Designing a minibinder against a Hyphomicrobiales short subunit dehydrogenase

The target is a short subunit dehydrogenase from Hyphomicrobiales.

Target sequence: MIKDKVIIITGASSGIGEATAKQLASKGGKVVLGARRIDKLKQISEDIVAAGGQAVYQELDVTNPAHSKAIAALAQESFGRVDAIFLMPASCRHRRFRPLR

Starting binder sequence: ESLPYYFLIVDENNNLVFVKIKSEKEAIEKLIYFLENMSIPKSKRIKDLKYKYYYSEEEFEEDFDNPLLKEIIKLL

Computed backbone of the complex, before any changes:
């Protein structure tokens, strides 16, 4: 059952991230939205709440550990748990420390 | 080739199940499926030949470095 599961979604302002967030929320999931575009996150969160769902959001640059700490804390403070993390492709792509190509 | 999608799911036994999916269409469908089934009491971890499962932070870090995952593991 997805009801009452807490899901952190990175890249939530993307089309796939938005669709995922709305589908999970429509099934009773509690979504924690992270992306760089706060204005888009606010819109998606408002859409979810208007439909009777539960959402919170916060700016998230996945390369910034402080943002990662903050959104994990938001999930805990708002919903008390984390059951899953949905990682958008771009959040796993940039290991900018590769010495060779 | 498009970049893959990743899920990390905490099952009812506090096991970390890491799922890698290359298909956009399958990504949403599979996430919903795993969340619905991974929370079943008495359920076992789901294994699928198309997916790689990780059971420790060390194994996961060998594939990639993710600050958000590290913070979530601290909460568990």
């Amino acid at each position: 059952m997805i009801k009452d599961k807490v899901i952190i979604i990175t890249g939530a302002s993307s089309g796939i991230g938005e669709a995922t967030a709305k589908q999970l929320a429509s099934k009773g999931g509690k979504v924690v939205l992270g992306a760089r575009r706060i204005d888009k996150l606010k819109q998606i969160s408002e859409d979810i709440v208007a439909a009777g769902g539960q959402a919170v959001y916060q700016e998230l640059d996945v390369t910034n550990p402080a943002h990662s700490k903050a959104i994990a804390a938001l999930a805990q403070e708002s919903f008390g748990r984390v059951d899953a993390i949905f990682l958008m492709p771009a959040s796993c792509r940039h290991r900018r420390f590769r010495p060779l190509r | 080739e498009s970049l893959p999608y990743y899920f990390l799911i905490v099952d009812e036994n506090n096991n970390l199940v890491f799922v890698k999916i290359k298909s956009e269409k399958e990504a949403i469908e599979k996430l919903i499926y795993f969340l619905e089934n991974m929370s079943i009491p008495k359920s076992k971890r789901i294994k699928d030949l198309k997916y790689k499962y990780y059971y420790s932070e060390e194994e996961f870090e060998e594939d990639f470095d993710n600050p958000l995952l590290k913070e979530i593991i601290k909460l568990l």

All structures and binding outcomes here are computed predictions, not measurements.

Round 1. The binder takes the swaps E36L/S39I/L68K/L75M. E36, in its first helix, makes a backbone hydrogen bond with target M1 and touches target I2, while S39 sits in a loop without a steady partner. In the second helix, L68 touches and hydrogen-bonds to target S68, and L75 rests against target A72 and Q76. The combination is predicted to impair binding, so the starting design remains the parent sequence. The variant has no reliable placement on the target. Putting a charged lysine where a leucine met the target could be costly, but no single swap can be blamed.

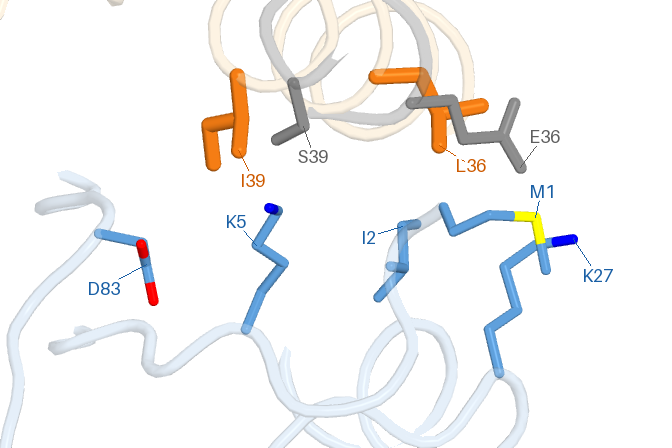
E36L and S39I near target M1, I2 and K5, with the variant laid onto the earlier design's pose, old side chains in gray, new ones in orange and target residues in blue. Here and below, any dashes link polar atoms that lie close in one sampled model; the description keeps to bonds found in a majority of the models.

Round 2. Y5F removes the hydroxyl from a ring on the binder's first strand that lies against target I16, F86, M88 and P89. Predicted binding is essentially unchanged, and the swap is not kept. Phenylalanine meets the same residues, which suggests that this nonpolar patch uses the ring and has little need of the hydroxyl.

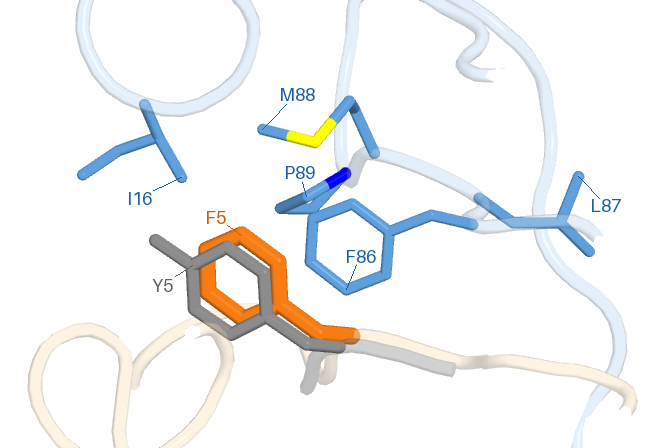
Y5F beside target I16, F86, M88 and P89.

Round 3. L35V shortens a side chain in the binder's first helix that contacts target I2 and I7. This is predicted to impair binding, and leucine stays. The model no longer settles on a dependable complex. Valine is just as nonpolar in character, but it has less reach and its β-branch suits a helix less well, and either could loosen the fit against the two isoleucines.

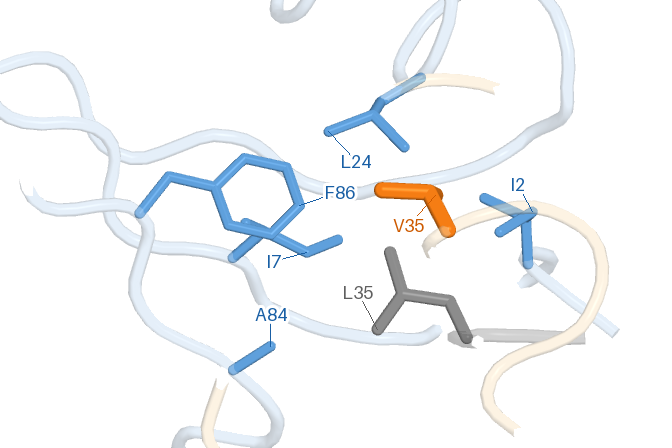
L35V with target I2, I7 and L24.

Round 4. L35N gives the same position, facing target I2 and I7, a polar amide of roughly leucine's size. The swap is predicted to impair binding and is dropped. Again the binder's placement is uncertain. Taken with the valine result, this suggests that the site needs both length and hydrophobicity, although the helix may also matter, since both replacements are poorer helix formers than leucine.

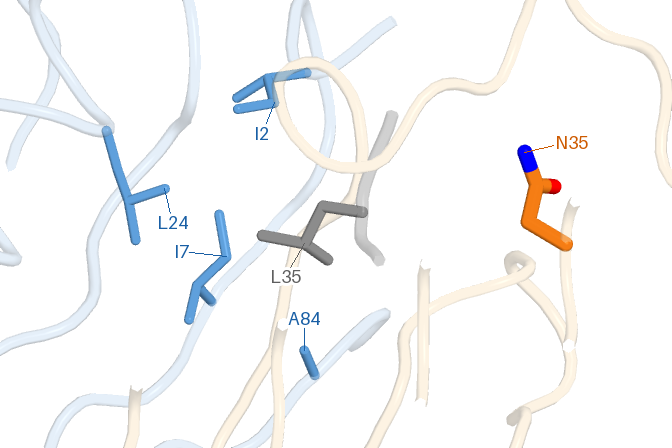
L35N near target I2, I7 and L24, with the variant laid onto the earlier design's pose.

Round 5. P67, at the start of the binder's second helix, sits against target P65, and P67Y exchanges it for a large aromatic residue. The prediction is impaired binding, so proline is retained. There is no trustworthy pose from which to read new contacts. Proline may help set the start of the helix, or tyrosine may be too bulky for this spot.

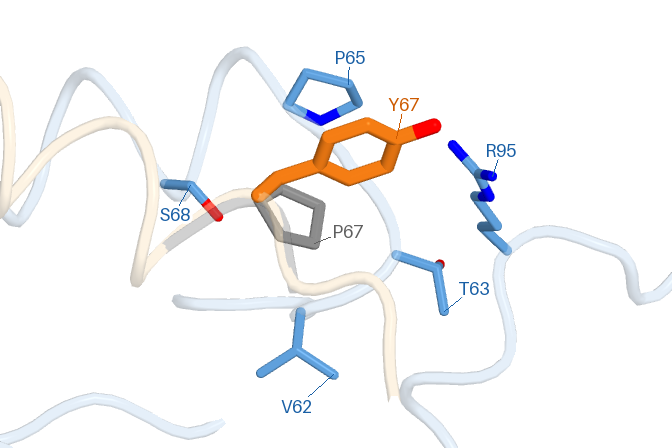
P67Y with target V62, P65 and S68.

Round 6. E71D keeps the negative charge but removes a methylene from a second-helix residue that lies along target S68 and K69. It is predicted to impair binding, and the parent sequence stands. The complex cannot be modelled with confidence. Charge alone is evidently not enough: glutamate may need its length to reach this surface, and aspartate is also less favorable within a helix.

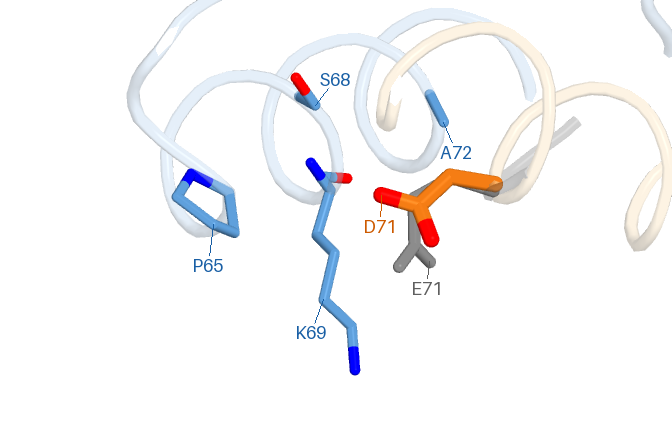
E71D next to target S68, K69 and A72.

Round 7. L31F places an aromatic ring in the binder's first helix, where leucine touches only target F86. This swap is predicted to improve binding and enters the parent sequence. F31 keeps F86 and also reaches target I7, T20, L24 and A84, while binder L35 gives up its contact with I7. The likely explanation is that leucine underfills a hydrophobic hollow between the target's helix and strands, and the broader ring occupies more of it. With no other swap present, the gain belongs to this one.

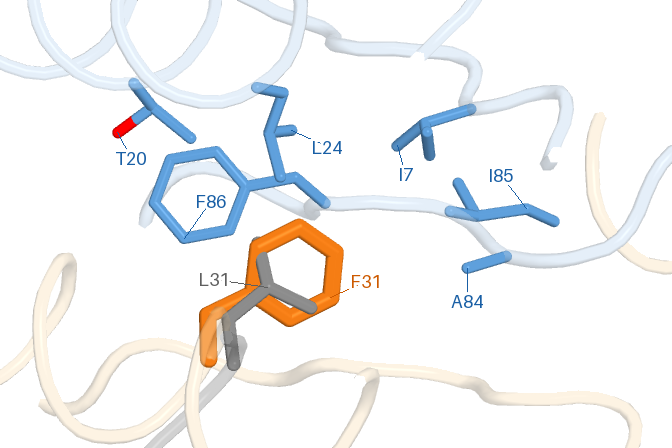
L31F among target I7, T20, L24, A84 and F86.

Round 8. F7I/V10I changes the binder's first strand at two places. F7 lies against target F86, and V10 both touches target D83 and forms a backbone hydrogen bond with it. The pair is predicted to impair binding and is set aside. Binder I7 still meets F86, I10 retains the D83 contacts and adds target V82, and binder L35 regains target I7. These contacts do not explain the decline, though losing the aromatic surface against F86 is one possibility.

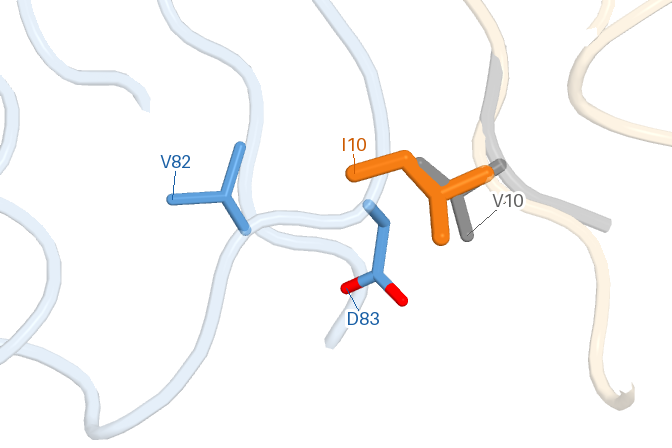
V10I beside target V82 and D83.

Round 9. V10I/I72V pairs the same strand swap, next to target D83, with a smaller residue in the second helix, where I72 touches target I8, A72, V82 and I85. Together they are predicted to improve binding, and both are carried forward. I10 again adds V82, while V72 keeps only V82 and I85. Elsewhere, binder Y6 picks up target C92, binder L35 target I7, and binder L68 target I85. One side chain growing as another shrinks may give a better fit around V82, but their contributions cannot be separated. Because V10I appears in both rounds, F7I becomes the likelier cause of the loss in round 8.

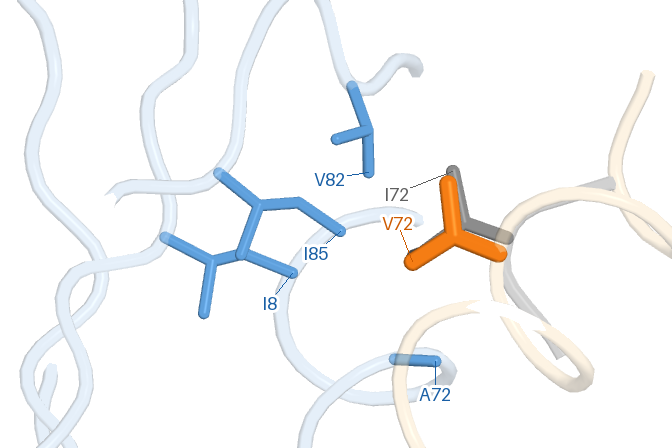
I72V with target I8, A72, V82 and I85.

Round 10. F64Y/N66K alters the loop before the binder's second helix. F64 contacts target H94, and N66 only grazes target L87, S91 and C92. Binding is predicted to be impaired, and neither swap is adopted. Y64 now lies against target F97, K66 finds no lasting partner, and binder Y6 loses target C92. A lysine may be unwelcome near the target's arginine-rich tail, but the added hydroxyl at position 64 could equally be responsible.

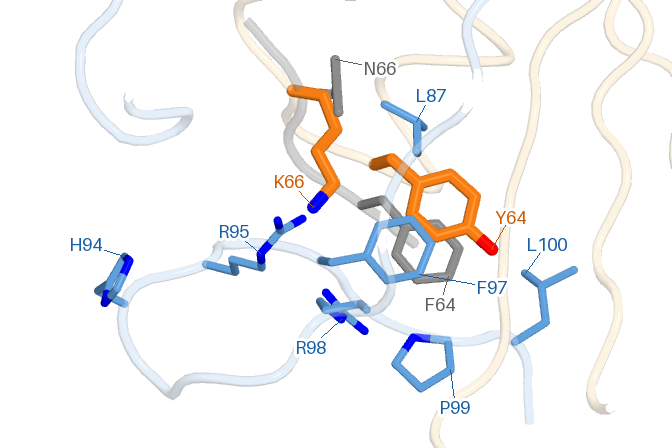
F64Y and N66K near target L87, H94, R95 and F97.

Round 11. I28V/E59V trims a first-helix residue that touches target I16 and replaces a loop glutamate that has no consistent target contact. The two swaps are predicted to improve binding and join the parent sequence. V28 contacts target F86 in place of I16, and V59 remains off the interface. Some contacts disappear: binder Y6 with target C92, binder F31 with target T20, and binder I32 with target I2. The smaller residue may let the helix settle differently over F86, or V59 may act through the binder's own fold. The contacts alone do not account for the gain.

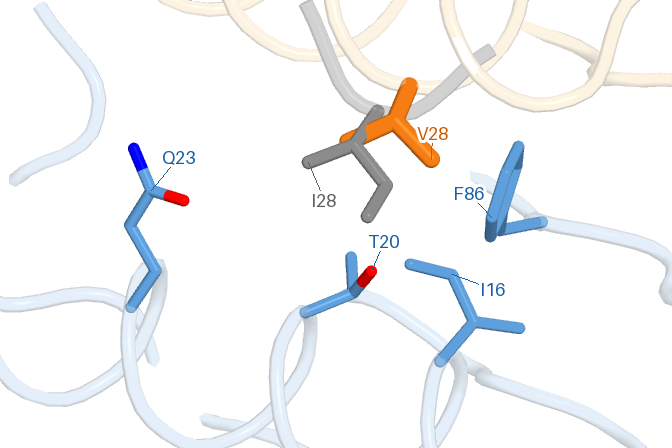
I28V with target I16, T20, Q23 and F86.

Round 12. Y5F is tried in the current parent sequence, where Y5 touches target M88 and P89. The swap makes no appreciable difference to predicted binding, so tyrosine stays. F5 adds target F86, and binder E36 picks up target K27. As in round 2, either ring appears to serve, and additional contacts need not mean a better design.

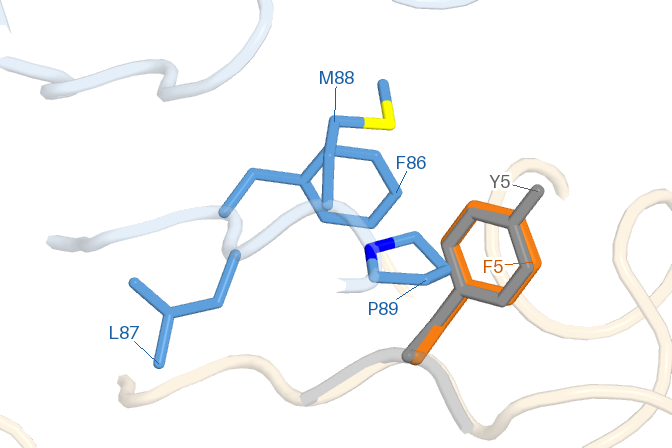
Y5F against target F86, M88 and P89.

Round 13. The swaps are L3P/Y5F/V17L/N66Q. In the binder's opening loop L3 touches target P89, and Y5 touches target M88 and P89. V17, on the second strand, has no steady target contact, and N66 just brushes target L87. This set is predicted to improve binding and becomes the parent sequence. P3 stays against P89, F5 adds F86, L17 remains away from the target and Q66 is still marginal. Binder L68 also recovers its hydrogen bond to target S68. Since Y5F alone was neutral, the gain probably depends on the other swaps or on their combination. Proline might stiffen the loop and leucine might fill out the binder's core, but neither is tested alone.

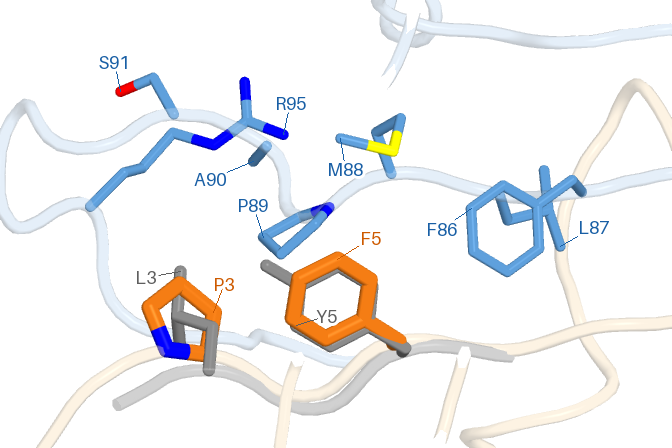
Y5F and L3P near target F86, M88 and P89.

Round 14. L69I changes the branching of a residue in the binder's second helix that contacts target L87. Predicted binding holds about level, and the parent sequence keeps leucine. Isoleucine meets L87 too, so this contact seems to accept either shape of a medium-sized hydrophobic side chain.

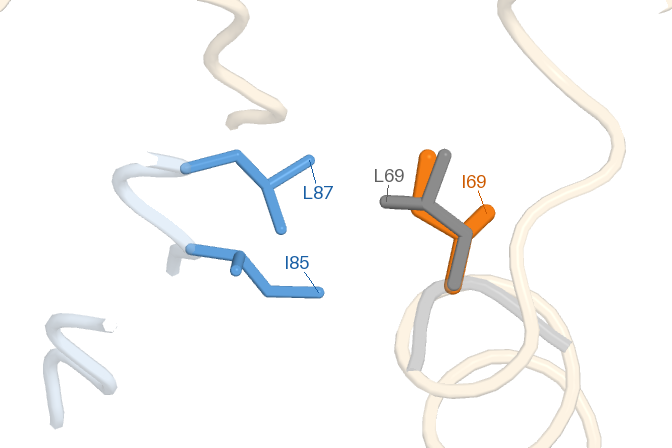
L69I with target I85 and L87.

Round 15. Y6L/L69I changes two binder residues that touch target L87, with Y6 also hydrogen-bonding to it through the backbone. The pair leaves predicted binding much as it was and is not taken up. Both new side chains contact L87, and the hydrogen bond survives. Binder F5 gains target I16 and binder F31 gains target L24, whereas binder A27 and V28 lose target F86 and binder L68 loses its bond to target S68. Position 6 apparently can do without a ring, plausibly because the backbone pairing and a nonpolar contact are what count.

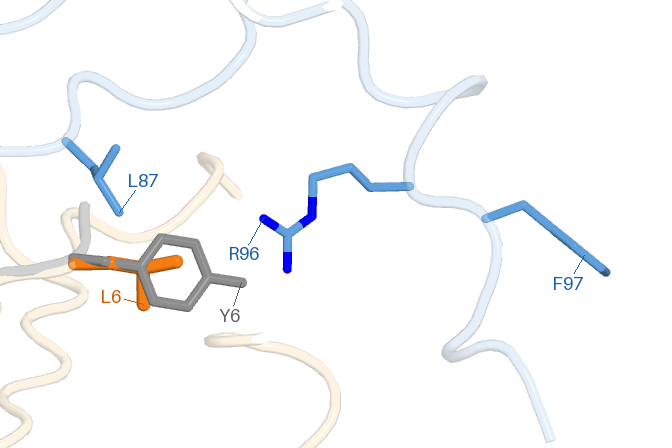
Y6L near target L87, R96 and F97.

Round 16. I9V/D63S shortens a first-strand residue that makes only glancing contact with target D83 and A84, and removes the charge from a loop residue with no regular target partner. The swaps are predicted to impair binding and are discarded. V9 stays marginal, S63 touches target R98, and binder L35 trades target K5 and I7 for target L24. The shift at L35 may contribute, as may weaker packing within the binder or the loss of a negative charge near the target's basic tail. The cause remains unresolved.

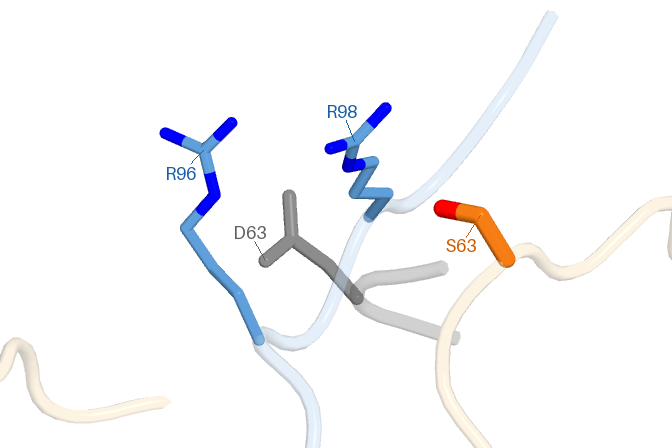
D63S near target R96 and R98, with the old binder laid onto the new pose.

The best design is the parent sequence from round 13, carrying L3P/Y5F/V10I/V17L/I28V/L31F/E59V/N66Q/I72V. Its interface is modelled with confidence, and its predicted binding is far better than that of the starting design.

Final binder sequence: ESPPFYFLIIDENNNLLFVKIKSEKEAVEKFIYFLENMSIPKSKRIKDLKYKYYYSEEVFEEDFDQPLLKEVIKLL

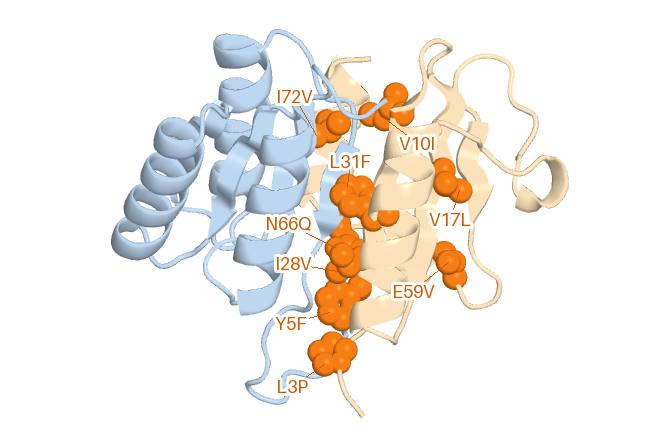
The whole final complex, with the target in pale blue, the binder in pale orange and the side chains that differ from the start as orange spheres.

The predictions favor a binder that pairs a strand with the target's exposed strand and covers the hydrophobic surfaces on either side. Binder positions 6, 8 and 10 supply the backbone hydrogen bonds, to target L87, I85 and D83. Binder position 5 accepts either tyrosine or phenylalanine against target M88 and P89, and F7 is probably best left aromatic against target F86. In the first helix, the clearest preference is for phenylalanine at 31, against target I7, A84 and F86, with a full-length leucine at 35 reaching target I2 and I7.

In the second helix, the models favor proline at 67 against target P65, glutamate at 71 along target S68 and K69, and leucine or isoleucine at 69 against target L87. Valines at binder positions 28 and 72 and isoleucine at 10 belong to favored combinations, without individual proof. The swaps to avoid, on these predictions, are a shorter or polar residue at 35, tyrosine at 67 and aspartate at 71. More tentatively, binder L68 and the loop from 63 to 66 are best kept free of added positive charge.